Client: What is the starting design, and how does it sit on its target?

Consultant: It is a nanobody paired with a colicin immunity domain-containing protein from an unclassified Moraxella, and it has no reliably predicted position on that protein. Every structure and every effect on binding here is computed, not measured.

Client: These are the sequences, each numbered consecutively from its first residue, without antibody-specific numbering.

Target: MTTLLKLASDFHQGKYQAEEFMMKYLEAWRTPRKETVTDEQATAGWHIFSACDRFAPDLGLDGIDDDPDININETQFRKEVEQILKSVGLIRP

Starting binder: EVQLVESGGGLVQAGESLRLSCAASGSISDLYNGGWYRQPPGKQREGVAAIGPMGLTRYAESVKGRFAISKANAKNTVYLQMNSLRPEDTAVYYCKVLYFGTDYWGQGTQVTVSS

Here is the predicted structure of the unmutated complex.
């Protein structure tokens, strides 16, 4: 399990609030590491990065725009991360 | 700890522009969610604009096309460029930073738009 996928698995297990996880993931994403990564793991890592990049923790609060093609809220963010973890066999369907 | 200082508020005429700044100091990197909120007289505080850690922006419908949020990563500063100001934009404007699970709020800056 890669460093990035471990962070996402820990988030799914309830170790982090959503914004906290997003911040940890983005920080880890830009930090070089010496890890062997399969193509499947690399694709999953990129999809989680994409979800983090679109996650708007303030979305749907106080009237800020809720366009899911550009921004996603916490409910959609958790769903996307869960589906990616399922796709690489880190959690069961 | 993180401290936020807003600046750039004032009194302007309708149709004019203002630029608000929100400088973050303390133990903070450039990976944060920034935002601007406003409280019009006698109303609840409402969201205006937000910017993500990687720069993705989002806006309230009432300000789209007129306001622009940005941030300067090297300065840990969030900006709100407010163009084509209207009397209904009159409010106290608050900066918010969300950083590793903690909300930080500025003390507010008054914007008054006269007709």
């Amino acid at each position: 399990m890669t460093t990035l996928l471990k962070l996402a698995s820990d988030f799914h297990q309830g170790k982090y609030q959503a914004e906290e996880f997003m911040m940890k993931y983005l920080e880890a994403w830009r930090t070089p590491r010496k890890e062997t990564v399969t193509d499947e793991q690399a694709t999953a890592g990129w999809h989680i990065f994409s979800a983090c990049d679109r996650f708007a923790p303030d979305l749907g609060l106080d009237g800020i725009d809720d366009d899911p093609d550009i921004n996603i809220n916490e409910t959609q963010f958790r769903k996307e991360v869960e589906q990616i973890l399922k796709s690489v066999g880190l959690i069961r369907p | 700890e993180v401290q936020l200082v807003e600046s750039g508020g004032g009194l302007v005429q309708a149709g004019e522009s203002l630029r608000l700044s929100c400088a973050a100091s303390g133990s903070i990197s450039d990976l944060y969610n920034g935002g601007w909120y406003r409280q019009p007289p006698g109303k609840q505080r409402e969201g205006v604009a937000a910017i993500g850690p990687m720069g993705l922006t989002r806006y309230a419908e009432s300000v789209k096309g007129r306001f622009a949020i940005s941030k300067a990563n090297a300065k840990n500063t969030v900006y709100l460029q407010m163009n084509s100001l209207r009397p209904e934009d009159t409010a106290v404007y608050y900066c918010k930073v969300l950083y590793f699970g903690t909300d930080y709020w500025g003390q507010g800056t008054q914007v008054t738009v006269s007709s």

The first step changes the binder's aspartate 30 to threonine in CDR1 and glycine 101 to serine in CDR3. Does that hurt or help?

Consultant: It hurts predicted binding. The mutations remove a negative charge and restrict a flexible spot, but neither version settles on the target, so contacts offer no explanation. The starting design remains the running best.

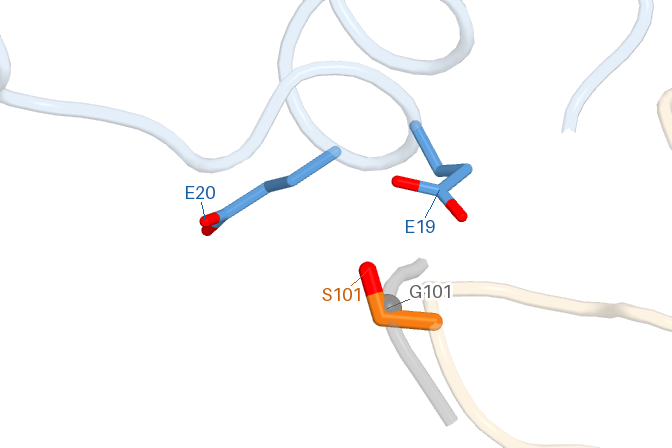
Glycine 101 to serine is shown near target Glu19 and Glu20, with the old side chain gray, the new one orange and target residues blue, as in all close-ups. The close-ups each come from a single predicted structure, whose polar contacts are dashed; only those that persist from model to model count as bonds in the text.

Client: Would you expect asparagine 33 to glutamate in CDR1, with leucine 98 to glutamine in CDR3, to help the binder engage?

Consultant: No, they should hinder engagement. Both positions become more polar, but the placement stays uncertain and neither mutation can be singled out. Both are dropped.

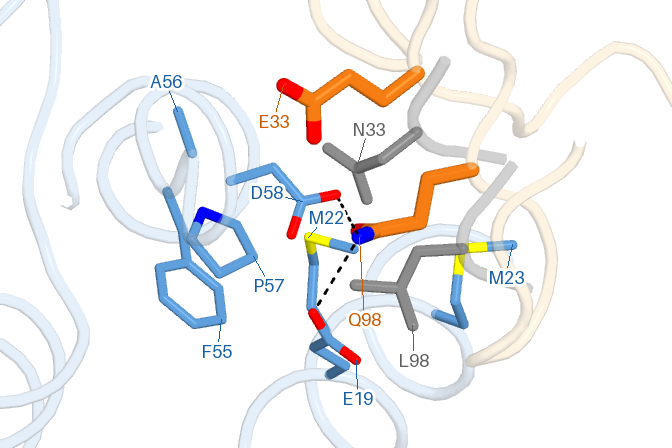
Asparagine 33 to glutamate and leucine 98 to glutamine are shown with target Glu19, Met22, Met23 and Pro57.

Client: Suppose we change leucine 31 to glutamine in CDR1. Is the binder poorer?

Consultant: Yes, it is predicted to be poorer. An amide replaces a hydrophobic side chain, though there is no dependable interface to explain the result. Leucine stays.

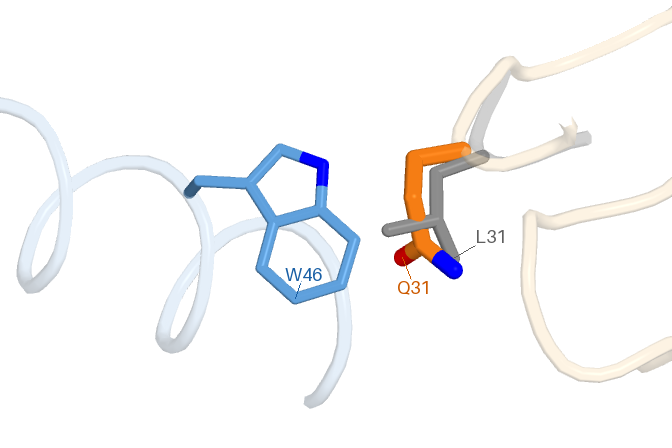
Leucine 31 to glutamine is shown near target Trp46, with the old binder laid onto the new pose.

Client: How would you characterise proline 53 to leucine in CDR2, with tyrosine 99 to phenylalanine in CDR3?

Consultant: Unfavourable: modelled binding suffers. One mutation frees the backbone and the other removes a hydroxyl, but the binder still finds no clear position, so the cause is unknown. The running best is unchanged.

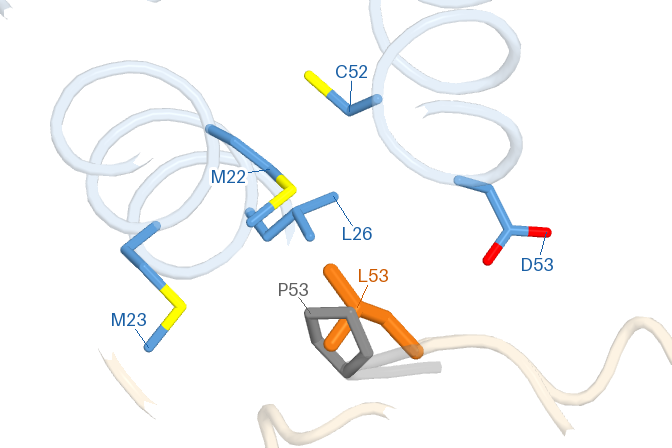
Proline 53 to leucine is shown with target Met22, Met23 and Leu26.

Client: Is methionine 54 to leucine with leucine 56 to isoleucine, both in CDR2, a gain, a loss or neutral?

Consultant: A large predicted gain. The binder now takes a defined position, with its Leu54 against the target's Leu26, Phe49 and Asp53, and its Ile56 also against that aspartate. Leucine is less flexible than methionine and plausibly suits the hydrophobic patch between the target's helices, although this step cannot divide the credit. Both mutations enter the running best.

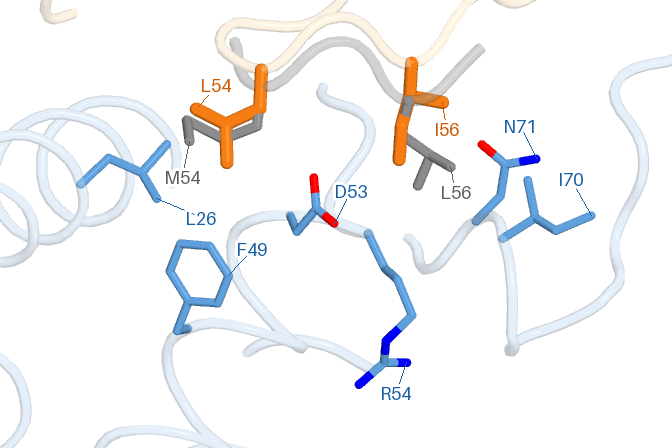
Methionine 54 to leucine and leucine 56 to isoleucine are shown with target Leu26, Phe49 and Asp53.

Client: Does proline 53 to phenylalanine help or hurt from there?

Consultant: It hurts predicted binding badly. The binder's Pro53 nestles against target Met22, Met23 and Leu26, and with phenylalanine the binder loses its defined position. The aromatic ring may be too bulky, or the loop may need proline's rigidity. Proline stays.

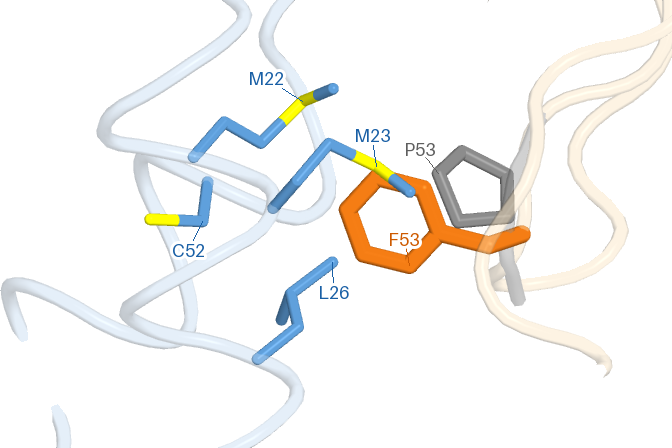
Proline 53 to phenylalanine is shown with target Met22, Met23 and Leu26, the variant laid onto the earlier design's pose.

Client: Should serine 29 to valine and tyrosine 32 to phenylalanine, both in CDR1, help engagement?

Consultant: No, they should hinder it severely. The binder's Ser29 only grazes target Arg30, and its Tyr32 only brushes target Met23, yet the variant has no reliable placement. Both mutations remove a hydroxyl, but such light contacts do not explain so large an effect. Neither is kept.

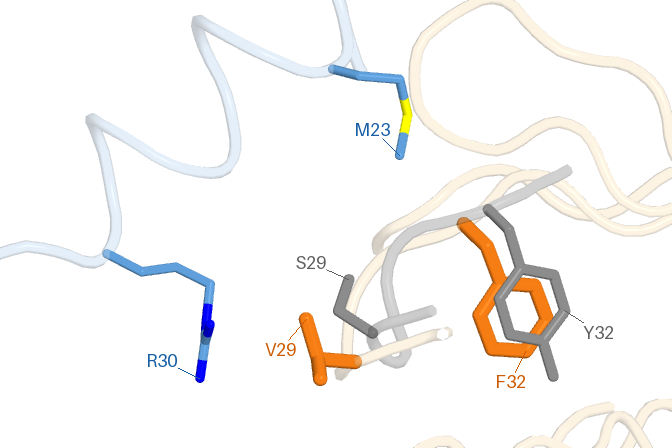
Serine 29 to valine and tyrosine 32 to phenylalanine are shown with target Met23 and Arg30.

Client: Suppose CDR3 carries glycine 101 to arginine. Does binding get poorer?

Consultant: Yes, much poorer in the prediction. The binder's Gly101 hydrogen-bonds through its backbone to target Glu19. Arginine might seem a natural partner for glutamate, but the binder's position becomes uncertain. Perhaps the turn needs glycine's flexibility or lacks room for a side chain. Glycine stays.

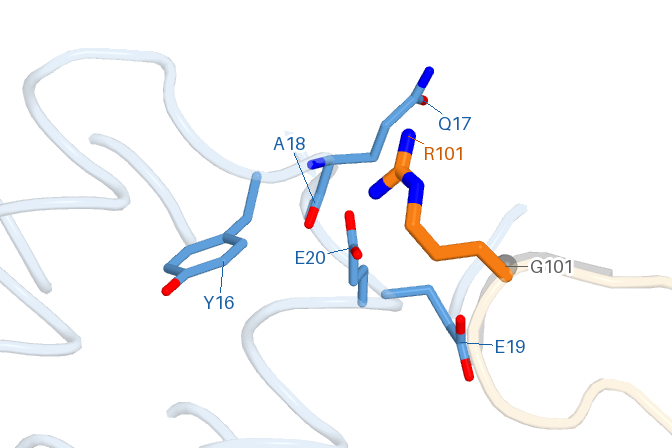
Glycine 101 to arginine is shown near target Glu19 and Glu20, the variant laid onto the earlier design's pose.

Client: What is the effect of asparagine 33 to tyrosine together with isoleucine 56 to arginine?

Consultant: Favourable: predicted binding improves. The binder's Asn33 only skims target Glu19, Met22 and Pro57. Tyrosine lies against target Met22, Met23, Pro57 and Leu59 and hydrogen-bonds to the backbone of target Phe55, a sensible use of a hydrophobic ring with a polar tip. The binder's Arg56 replaces simple packing on target Asp53 with a salt bridge and a hydrogen bond to that residue's backbone.

There are costs: binder Pro53 and Tyr99 stop packing against target Met23, and binder Gly101 loses its bond to target Glu19. Either mutation could drive the improvement, and both join the running best.

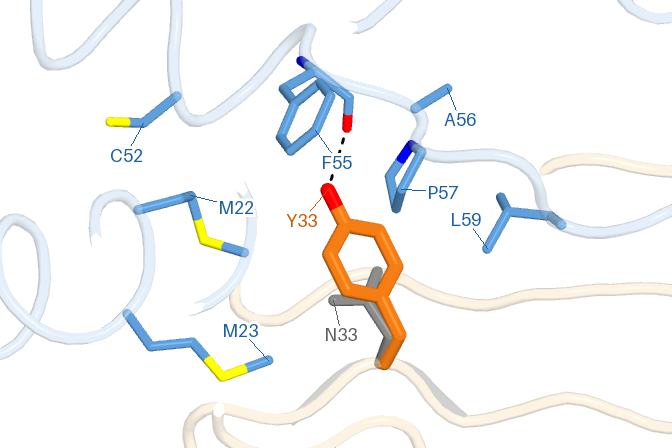
Asparagine 33 to tyrosine is shown with target Met22, Met23, Phe55, Pro57 and Leu59.

Client: How would you label proline 53 to alanine: gain, loss or neutral?

Consultant: A large predicted loss. The binder's proline still rests on target Met22 and Leu26, and alanine leaves no trustworthy placement. Since smaller and larger replacements both fare badly, proline probably supplies a particular fit or loop shape. It is retained.

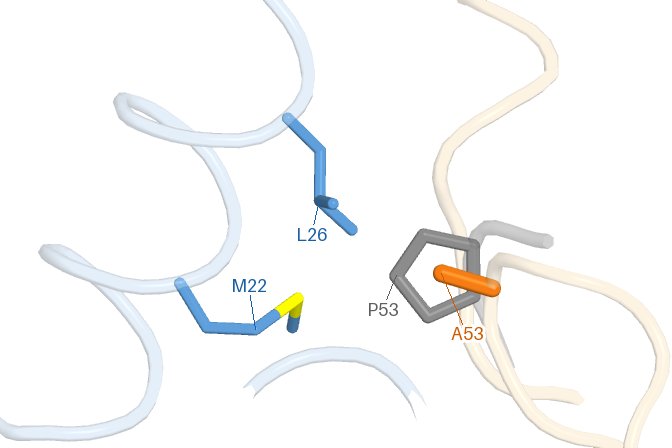
Proline 53 to alanine is shown with target Met22 and Leu26.

Client: Does changing leucine 54 to methionine, its starting residue, hurt or help?

Consultant: It hurts modelled binding. Methionine keeps the contacts with target Leu26 and Phe49 but lacks leucine's contact with target Asp53. This single mutation suggests that leucine's branched shape fills the site better, and leucine remains.

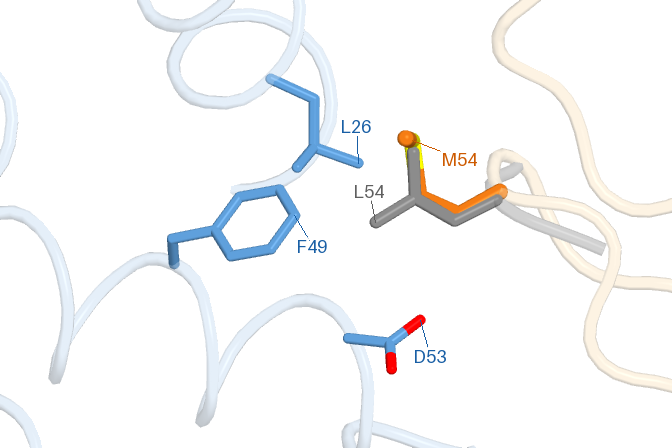
Leucine 54 to methionine is shown with target Leu26, Phe49 and Asp53.

Client: Would you expect phenylalanine 100 to tyrosine, in CDR3, to help engagement?

Consultant: Yes, it should help. The binder's Phe100 sits against target Met23 and Lys24, whereas tyrosine sits against target Glu20 and Met23. The hydroxyl may suit this charged edge while the ring keeps its hydrophobic partner, though no new hydrogen bond is evident. This becomes the running best.

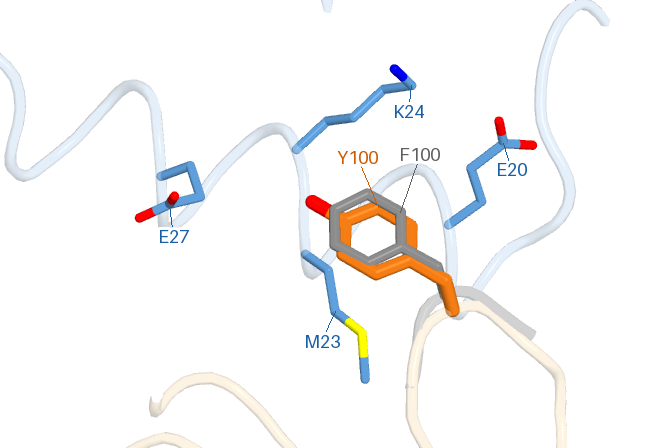
Phenylalanine 100 to tyrosine is shown with target Glu20, Met23 and Lys24.

Client: Suppose we change leucine 54 to isoleucine. Is that a poorer binder?

Consultant: Yes, it is predicted to be far poorer. Isoleucine touches target Phe49 and Asp53 but misses target Leu26. Elsewhere, binder Arg56 gains a hydrogen bond to the backbone of target Ile70, but binder Gly47 and Arg58 lose theirs to the backbones of target Gly60 and Arg54, respectively. Branching closer to the main chain may shift the whole fit. Leucine stays.

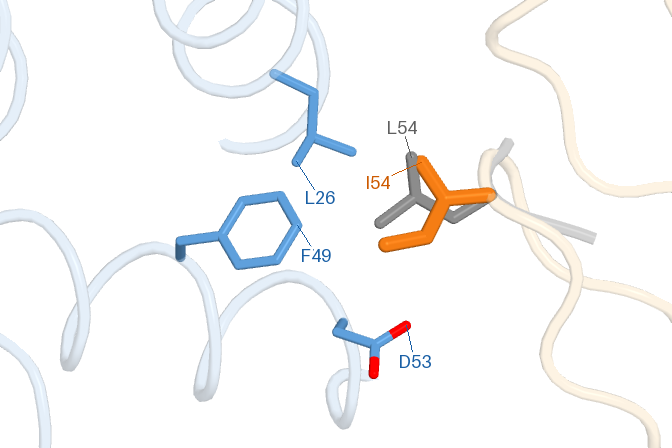
Leucine 54 to isoleucine is shown with target Leu26, Phe49 and Asp53.

Client: How would you characterise arginine 56 to glycine?

Consultant: Strongly unfavourable: predicted binding suffers. The salt bridge and hydrogen bond to target Asp53 vanish, and glycine makes no lasting contact. The binder's Arg58 also loses its bond to the backbone of target Arg54, suggesting that Arg56 helps steady this part of CDR2. Arginine is kept.

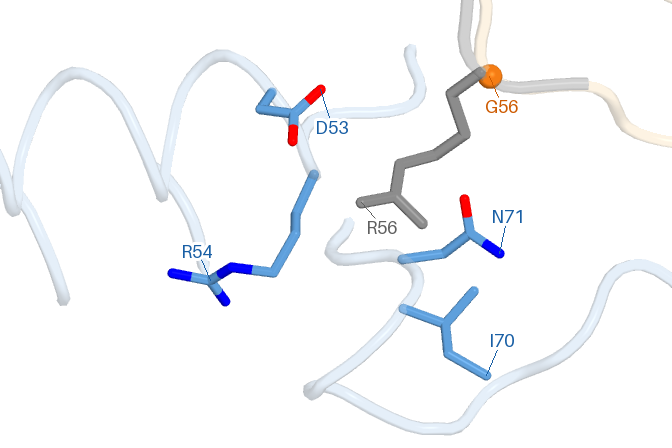
Arginine 56 to glycine is shown with target Asp53, Arg54, Ile70 and Asn71.

Client: Is aspartate 30 to arginine with leucine 54 to arginine a gain, a loss or neutral?

Consultant: A large computed loss. In the running best, binder Asp30 forms a salt bridge with target Arg30, and binder Leu54 contacts target Leu26, Phe49 and Asp53. The variant has no settled position. One mutation may bring like charges together and the other push a charge into a hydrophobic patch, but their effects cannot be separated. Both are dropped.

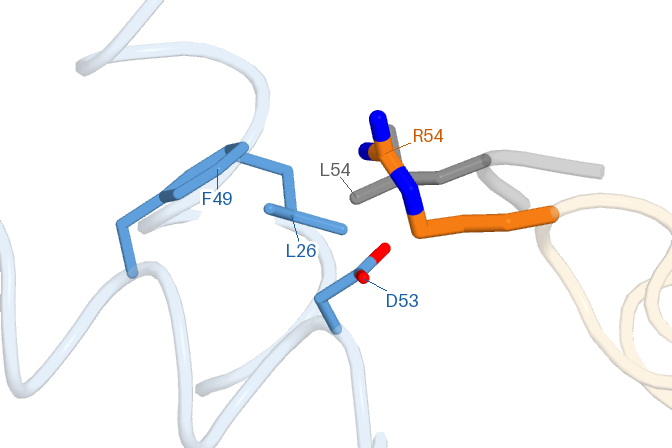
Leucine 54 to arginine is shown with target Leu26, Phe49 and Asp53.

Client: Does arginine 56 to valine with arginine 58 to lysine, both in CDR2, hurt or help?

Consultant: It hurts predicted binding greatly, leaving the placement unresolved. Valine cannot reproduce binder Arg56's bonds to target Asp53. The binder's Arg58 rests on target Ala56 and hydrogen-bonds to target Asn71 and the backbone of target Arg54. Lysine keeps the charge but lacks arginine's broad hydrogen-bonding tip, though its share of the loss is unknown. Both arginines stay.

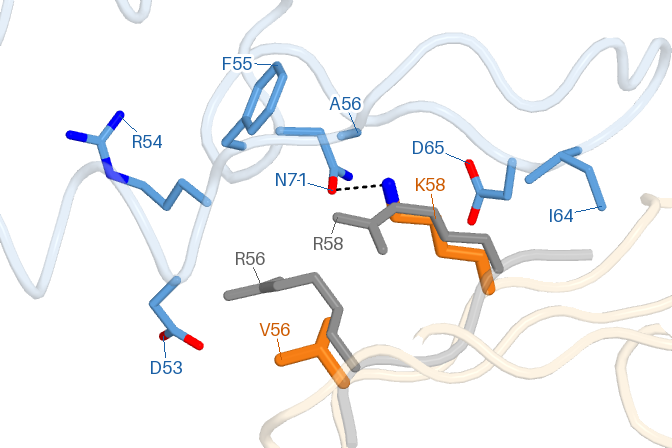
Arginine 56 to valine and arginine 58 to lysine are shown with target Asp53, Arg54, Ala56 and Asn71.

Client: Which design is best overall?

Consultant: The one carrying asparagine 33 to tyrosine, methionine 54 to leucine, leucine 56 to arginine and phenylalanine 100 to tyrosine. Its predicted binding is far better than the starting design's, with moderate confidence in the interface.

Final binder: EVQLVESGGGLVQAGESLRLSCAASGSISDLYYGGWYRQPPGKQREGVAAIGPLGRTRYAESVKGRFAISKANAKNTVYLQMNSLRPEDTAVYYCKVLYYGTDYWGQGTQVTVSS

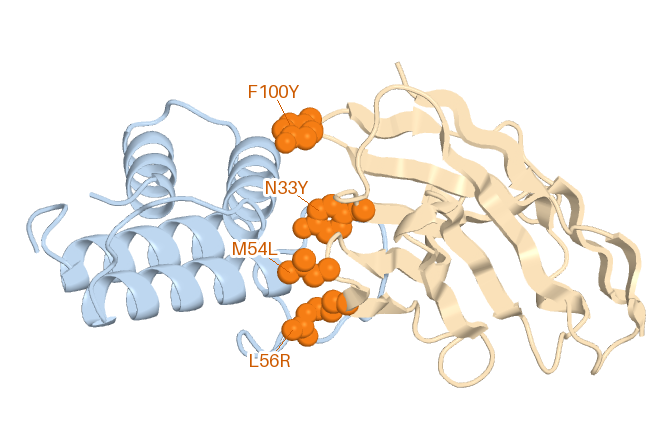
The final complex shows the target in pale blue, the binder in pale orange and the side chains that differ from the start as orange spheres.

Client: What does this target want from a binder?

Consultant: The predictions favour closely fitted hydrophobic side chains bordered by matching polar groups. On the target's helices, that means binder Pro53 against Met22 and Leu26, binder Leu54 against Leu26 and Phe49, and binder Tyr100 beside Glu20 and Met23. Binder Tyr33 spans the target's methionines and its loop at Phe55 to Leu59. That loop also meets binder Leu98, Ala50 and the framework's Tyr37, while binder Gly47 bonds to neighbouring target Gly60.

Around these, the predictions favour binder Arg56 paired with target Asp53, binder Arg58 as a hydrogen-bond donor, and binder Asp30 opposite target Arg30, with binder Leu31 packed alongside. Only Arg56 among these is changed alone in the defined interface, so the others are less certain.

They disfavour replacing binder Pro53, stripping the side chain from position 56, or putting arginine at position 101. At binder position 54, hydrophobicity alone seems insufficient: even isoleucine and methionine are predicted to bind less well than leucine.